Fitting a nanobody to a RimI-like acetylase

This site poses a problem of mixed chemistry: aromatic rings that favor burial lie beside carboxylates that need polar partners once water is displaced. The target is a ribosomal protein S18 acetylase RimI-like enzyme from Kribbella, possibly one domain of it.

Target sequence: MQIRSYVDADLARLIDLTIDTFGPFFEDSFRPLVGETIFTRQHGDWRGDYHQEVAGLHDPAQHKYVAIAEENGVLLGYVAWNVEPARSKGTVALLAVSAAYRRSNAGTALCEHAFEAMRAAHAEYVEIGTGGDDFHAPARAFYESLGCVKLPLAVYFREL

Starting nanobody: EVQLVESGGGLVQPGGSLRLSCAASGRTGSIYETGWFRQAPGKGRELVASINELLGSTYYPDSVEGRFTISRDNAKRMVYLQMNSLRAEDTAVYYCAAIRWFLGAGNYNYWGQGTQVTVSS

Folding the sequences together gives this model.
Amino acid sequence: MQIRSYVDADLARLIDLTIDTFGPFFEDSFRPLVGETIFTRQHGDWRGDYHQEVAGLHDPAQHKYVAIAEENGVLLGYVAWNVEPARSKGTVALLAVSAAYRRSNAGTALCEHAFEAMRAAHAEYVEIGTGGDDFHAPARAFYESLGCVKLPLAVYFREL
Amino acid sequence: EVQLVESGGGLVQPGGSLRLSCAASGRTGSIYETGWFRQAPGKGRELVASINELLGSTYYPDSVEGRFTISRDNAKRMVYLQMNSLRAEDTAVYYCAAIRWFLGAGNYNYWGQGTQVTVSS
Repeated sequence: MQIRSYVDADLARLIDLTIDTFGPFFEDSFRPLVGETIFTRQHGDWRGDYHQEVAGLHDPAQHKYVAIAEENGVLLGYVAWNVEPARSKGTVALLAVSAAYRRSNAGTALCEHAFEAMRAAHAEYVEIGTGGDDFHAPARAFYESLGCVKLPLAVYFREL
Repeated sequence: EVQLVESGGGLVQPGGSLRLSCAASGRTGSIYETGWFRQAPGKGRELVASINELLGSTYYPDSVEGRFTISRDNAKRMVYLQMNSLRAEDTAVYYCAAIRWFLGAGNYNYWGQGTQVTVSS
């Protein structure tokens, strides 16, 4: 497994992986949880949203970076992170690992790569967001295994 | 899709005040954090205020702390930047930007077109 910097040719594969990884949350978890009206108003075009979101992850002029985990030309996963120099703060924006390789060390290797880059950019801490719902339970366990401290939050919805 | 539109820019004398507005439309209920950035000619974009939509916590860099205040009106889907004690170095194009839940933490991916603020005697 090798970790390398993003190039523009990677974009299509990253979009596909992101949609495959997180799409089930929107359709199988969020939609049935909140119902059609709220789903439509919040994330009715989550697929299009990811095209825009992923295309904006790499922008070094804005301190936004992407790294790729690859083995024999196969995309294992990616990490997107950013740094706010004025706050000495790093953020993991997205982490996606191919379903076929989730039992590998790819997620850990990608996160440690991002943490090292944040340290080199003089970040003093990192913030990572994930959901409190069942779909995100593996992500919460993963980040806790890296020594992250959880601040639990809740968002409530009600149709009127 | 979230769309952001800034307003309230203009010409003001040093020591004066100005209030910028950011109107959000589209799927605004998914906005996690709103920030105000500025870009002076020949410089990069600089965050000058942010507000977390869930916690209500705010952030300001030292350059504007005590002079700028970010606030929100959730019923109107508006975020405001009150700028007091303006100085010539505050002259810039000011942008409203947003981060959405579940799409990318810490990544300001939704931007307005900007509003010009000019501080001159």

Numbering runs sequentially along each chain, without antibody conventions. All structures and effects here come from comparing computed models, and none is measured. Each round substitutes binder residues in the incumbent, the best design so far, and only an improvement replaces it.

In round 1, what Arg27→Asn, Tyr32→Arg and Leu103→Met do to predicted binding is reduce it. Binder Arg27 had rested against target Gln42, His43 and Asp45, and Leu103 against target His43, Asp49, Tyr50 and Glu53, while Tyr32 made little contact. The variant has no reliable pose, so the cause stays open.

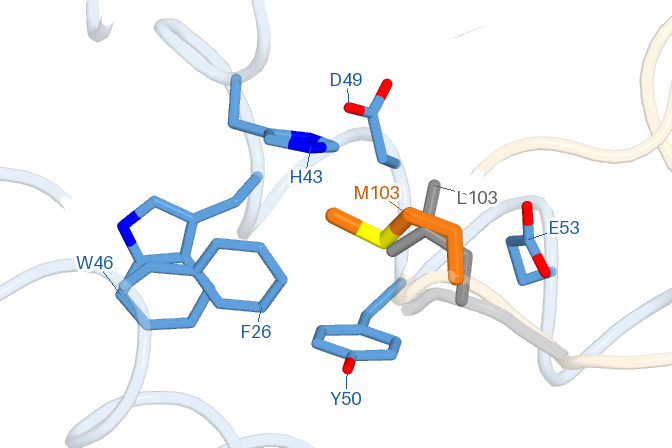
Leu103→Met near target His43, Asp49 and Tyr50, with the old side chain gray, the new one orange and target residues blue. Here and below, any dashes link polar atoms that lie close in one sampled model; the description keeps to bonds found in a majority of the models.

If we introduce Ala105→Trp and Asn109→Ser in round 2, what we see is far tighter predicted binding. Trp105 keeps alanine's backbone hydrogen bond with target Ala93, adds one to Glu127, and lies against Glu127, Ile128 and Gly129. A broad indole with an NH donor plausibly suits this acidic stretch of surface. Ser109 still bonds to target Glu53, trading Lys64 for Gln52. The substitutions share the credit, and both carry forward.

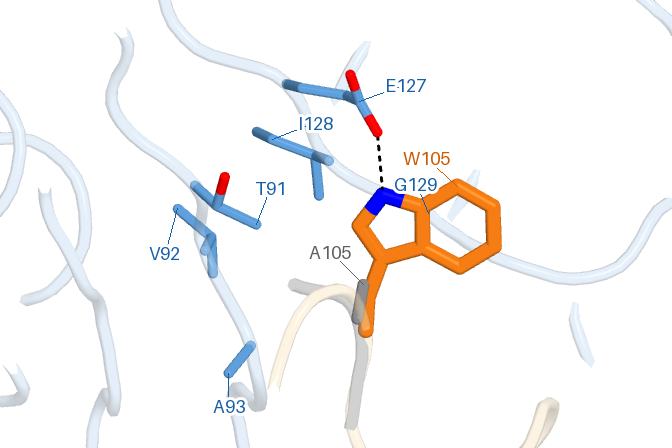
Ala105→Trp near target Ala93, Glu127, Ile128 and Gly129.

Round 3 concerns Leu103→Phe, Asn107→Trp and Ser109→Tyr: predicted binding worsens sharply. Asn107 and Ser109 had both hydrogen-bonded to target Glu53, which Leu103 also touches. Aromatic rings may crowd that spot, but no dependable pose emerges to show it.

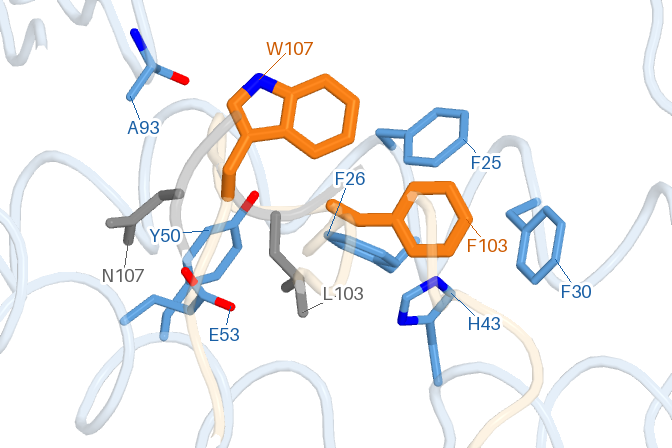
Leu103→Phe and Asn107→Trp, laid onto the earlier design's pose, near target His43, Tyr50 and Glu53.

With Gly29→His, Trp105→Tyr and Ser109→Lys in round 4, the binder is expected to bind far less avidly. The substitutions remove the indole beside target Glu127 and alter residues that bond to target Gln42 and Glu53. The placement is too uncertain to reveal new contacts.

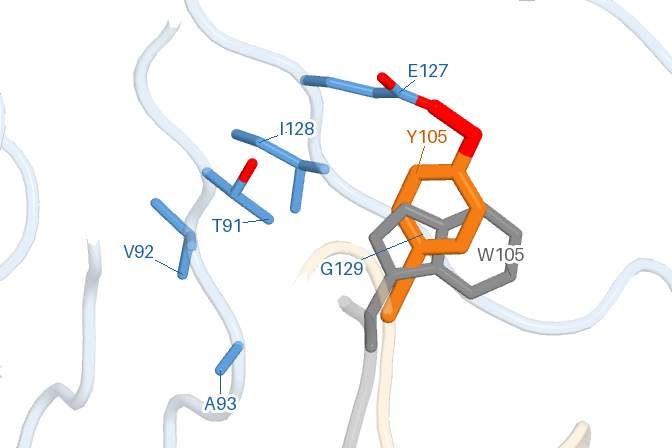
Trp105→Tyr near target Ala93, Glu127 and Gly129.

In round 5, Gly29→Gln, Tyr59→Gln and Trp105→Ile greatly reduce modelled binding. Tyr59 had leaned on target Arg87, and isoleucine cannot supply the indole's hydrogen bond to target Glu127. Either might matter, but the pose is again unresolved.

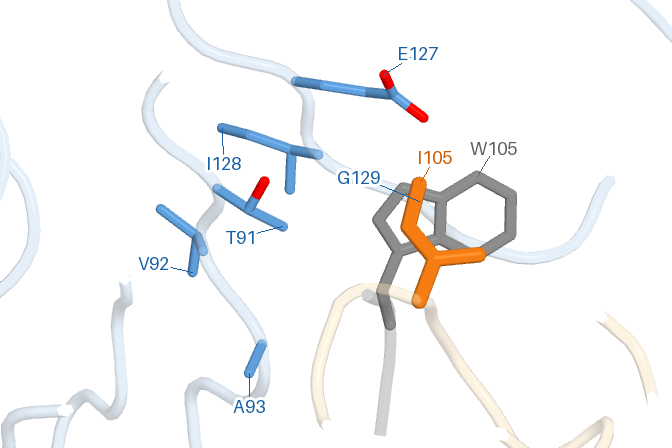
Trp105→Ile near target Glu127, Ile128 and Gly129.

If we introduce Glu53→Leu and Gly104→Ser into the binder in round 6, we see tighter predicted binding. Binder position 53 makes no lasting contact in either form. Gly104 had only brushed the target, whereas Ser104 hydrogen-bonds to target Glu53 and sits against Ala93 and Leu94. A small hydroxyl serving the carboxylate is the likelier explanation, though it is not isolated. Both substitutions are kept.

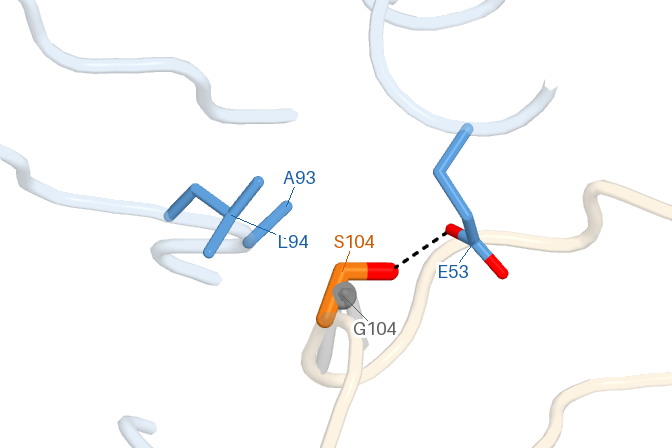
Gly104→Ser near target Glu53, Ala93 and Leu94.

Round 7 concerns Thr34→Met, Arg100→Lys and Phe102→Gly: predicted binding improves. Lys100 preserves the salt bridge to target Asp49 but gives up arginine's hydrogen bonds to Gln42 and His43. Gly102 surrenders the ring's packing on target Phe25 and Phe26, and position 34 stays out of steady contact. Meanwhile binder Trp101 gains target Phe30 and binder Ser30 gains contact with target Gln42. Perhaps glycine lets the loop settle differently, since the substituted residues' own contacts do not explain the gain. All three enter the incumbent.

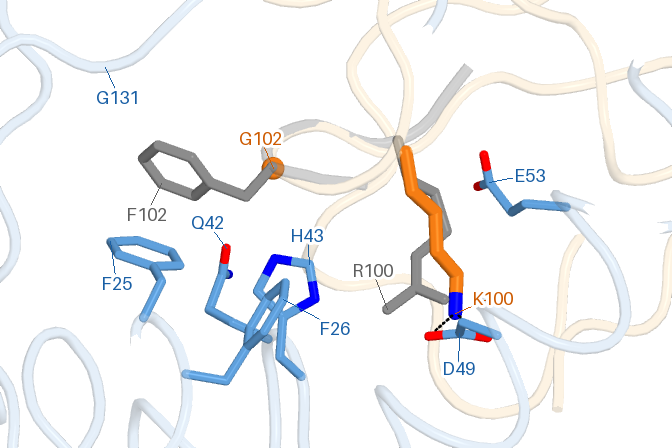
Phe102→Gly and Arg100→Lys near target Phe25, Phe26, His43 and Asp49.

With Lys100→Gln, Tyr108→Glu and Tyr110→Met in round 8, the binder is predicted to bind far less avidly. Glutamine cannot form the salt bridge to target Asp49, and methionine lacks the hydroxyl Tyr110 offers this acidic patch. Tyr108 had bonded to target Lys64 through its backbone. Without a credible pose, these remain possible causes.

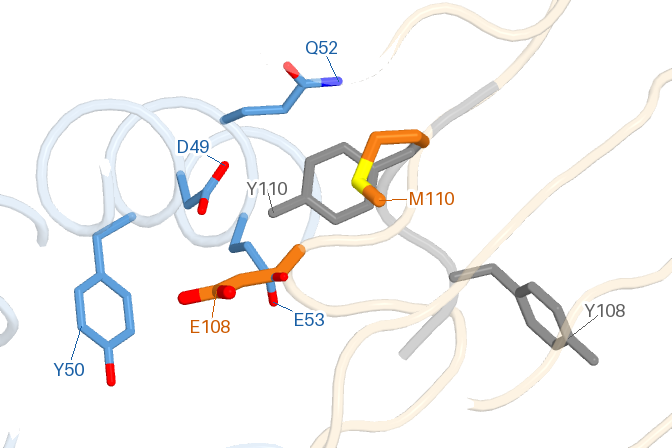
Tyr110→Met and Tyr108→Glu, laid onto the earlier design's pose, near target Asp49, Gln52 and Glu53.

In round 9, what Ser57→Thr, Lys100→Arg and Leu103→Ile do to computed binding is reduce it greatly. Arg100 recovers its bonds to target Gln42 and His43, Ile103 keeps leucine's packing partners, and position 57 still makes no stable contact. However, binder Ser104 loses its backbone bond to target Glu53, and binder Tyr110 its bond to target Asp49. The cost may lie with these neighbors.

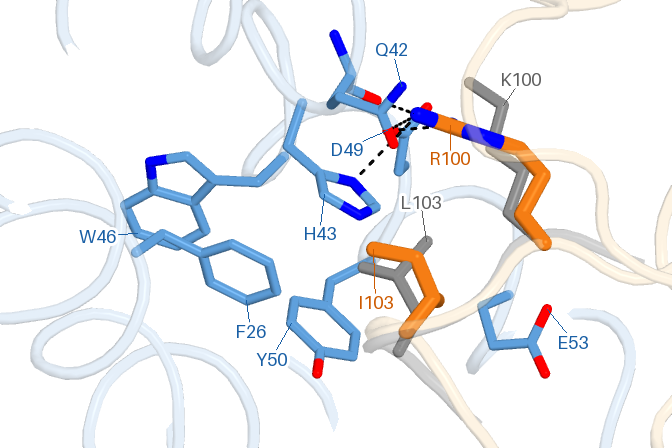
Leu103→Ile and Lys100→Arg near target Phe26, His43 and Asp49.

If we introduce Trp105→Val and Ser109→Gln in round 10, we see far looser predicted binding. Gln109 reproduces serine's contacts. Val105 keeps the backbone bond with target Ala93 and touches Thr91 and Gly129, but loses Glu127 and Ile128. Binder Leu103 also slips away from target Phe26, His43 and Glu53. This suggests that backbone pairing cannot replace the large indole.

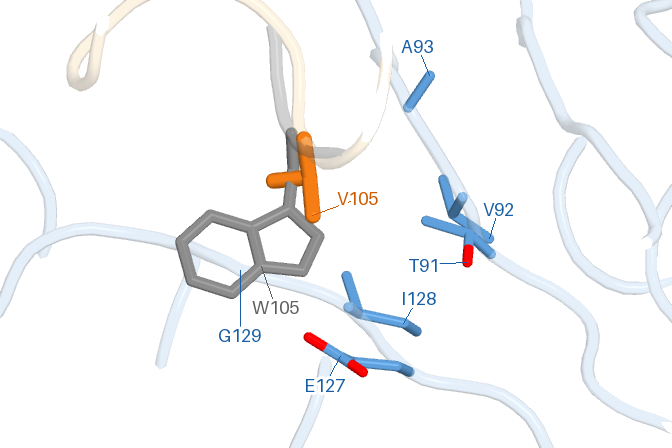
Trp105→Val near target Thr91, Ala93, Glu127 and Gly129.

Round 11 concerns Gly29→Ser, Ser109→Gly and Tyr110→Trp: modelled binding worsens steeply. Gly29 had bonded to target Gln42, and the other two residues offered hydroxyls near target Glu53. Removing those donors may hurt, although the variant cannot be placed with confidence.

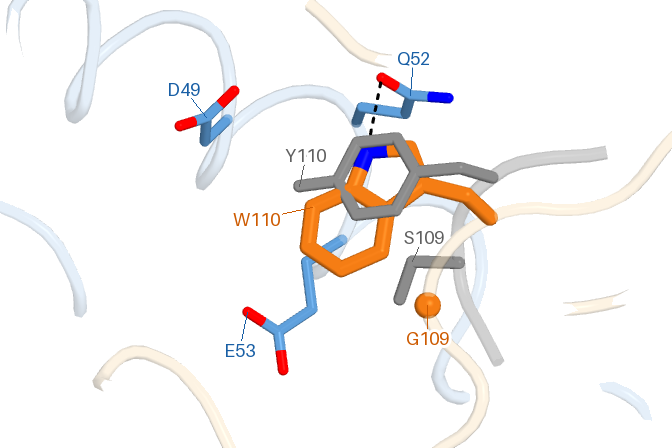
Tyr110→Trp and Ser109→Gly near target Asp49, Gln52 and Glu53.

With Tyr59→Gln and Gly106→Gln in round 12, the binder is expected to bind much less avidly. The ring against target Arg87 goes, and a side chain appears where glycine only grazed target Asn82 and Thr91. Lost packing or a strained loop could be responsible, but no trustworthy pose decides between them.

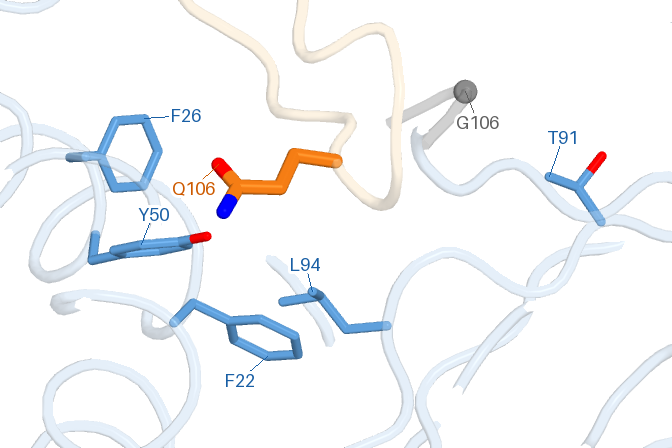
Gly106→Gln, laid onto the earlier design's pose, near target Tyr50, Thr91 and Leu94.

In round 13, Ser30→Thr, Leu103→Ile and Ser109→Gln greatly reduce predicted binding. Thr30 still bonds to target Gln42 but no longer nestles against it or His43. Ile103 loses target Phe26, and Gln109 loses target Glu53. Even conservative substitutions appear able to loosen the fit when combined.

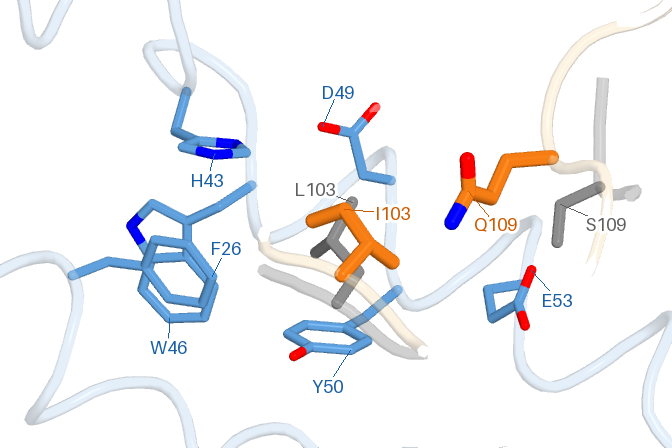
Leu103→Ile and Ser109→Gln near target Phe26, Tyr50 and Glu53.

If we introduce Ser104→Thr and Gly106→Ser in round 14, we see far looser computed binding. Ser104 had fitted against target Glu53, Ala93 and Leu94. Threonine keeps the hydroxyl, so its extra methyl or the loss of glycine's flexibility may be the difficulty. No convincing pose is available to check.

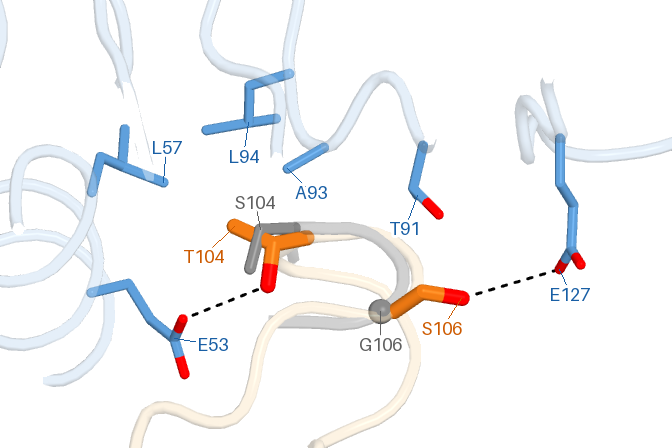
Ser104→Thr and Gly106→Ser near target Glu53, Thr91, Ala93 and Leu94.

Round 15 concerns Gly102→Lys and Tyr110→Phe: predicted binding worsens greatly. Lys102 reaches target Phe25, Phe26 and His136, much as the original phenylalanine did. Phe110 still packs but loses the hydrogen bonds to target Asp49 and Glu53. The missing hydroxyl may be costly, as may a charge among aromatic rings.

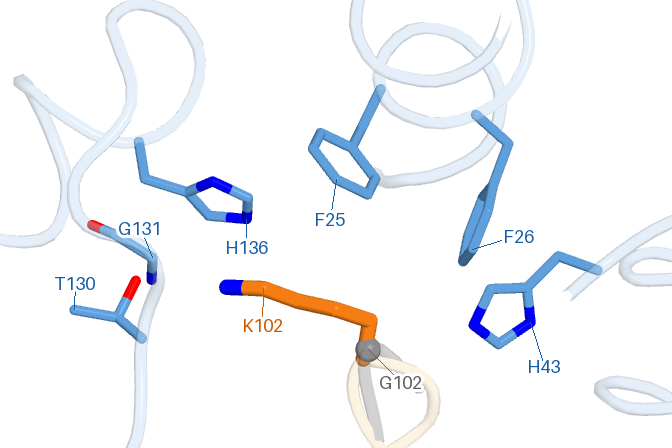
Gly102→Lys near target Phe25, Phe26 and His136.

With Ser30→Met, Ser104→His and Ser109→Ala in round 16, the binder is modelled to bind far less avidly. Ser30 had bonded to target Gln42, and the other serines to target Glu53. Histidine may also be too bulky beside target Leu94, though the pose is too doubtful to tell.

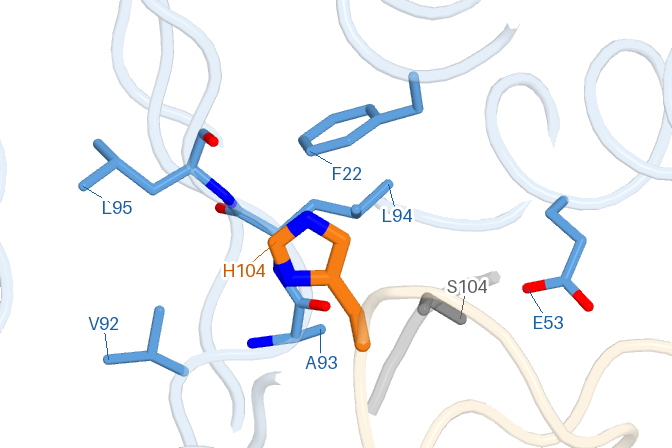
Ser104→His, laid onto the earlier design's pose, near target Glu53, Ala93 and Leu94.

In round 17, what Gly29→Leu, Trp101→Tyr and Leu103→Tyr do to predicted binding is reduce it sharply. Tyr103 adds hydrogen bonds to target His43 and Asp49, but Tyr101 loses tryptophan's packing on target Phe25, Phe30 and His43, and Leu29 loses the backbone bond to target Gln42. The new bonds apparently cannot repay the losses.

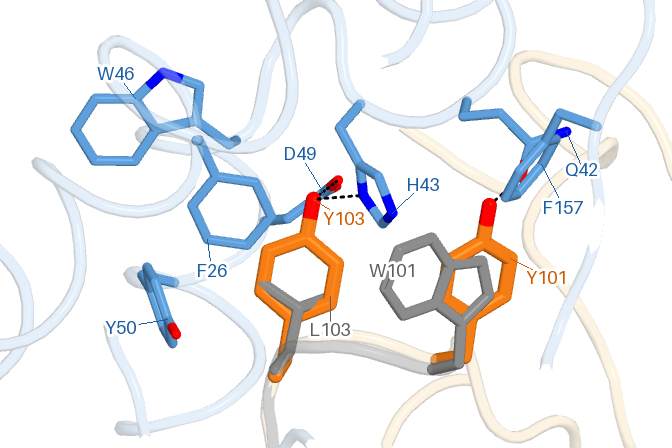
Leu103→Tyr and Trp101→Tyr near target Phe26, Gln42, His43 and Asp49.

The best design is the incumbent from round 7, predicted to bind far better than the start, with a confidently modelled interface. It carries Thr34→Met, Glu53→Leu, Arg100→Lys, Phe102→Gly, Gly104→Ser, Ala105→Trp and Asn109→Ser.

Final sequence: EVQLVESGGGLVQPGGSLRLSCAASGRTGSIYEMGWFRQAPGKGRELVASINLLLGSTYYPDSVEGRFTISRDNAKRMVYLQMNSLRAEDTAVYYCAAIKWGLSWGNYSYWGQGTQVTVSS

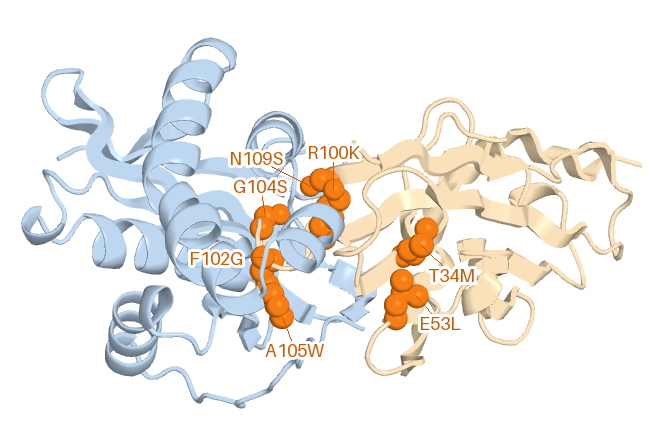
The whole final complex, with the target pale blue, the binder pale orange and side chains that differ from the start as orange spheres.

The predictions favor an interface carried mainly by CDR3, though grouped substitutions leave each position's preference an inference. For packing, they favor binder Trp101 against target Phe25 and Phe30, Leu103 against target Phe26 and Tyr50, and Trp105 along target Glu127 to Gly129. For the acidic patch at target Asp49 and Glu53, they favor a positive lysine at binder position 100, small serine hydroxyls at 104 and 109, and a tyrosine hydroxyl at 110. Binder Gly29 and Ser30 hold target Gln42, while Tyr59 covers target Arg87. The predictions argue against shrinking either tryptophan, stripping donors from the carboxylates, or adding bulk at binder Gly29, Gly102, Ser104 and Gly106.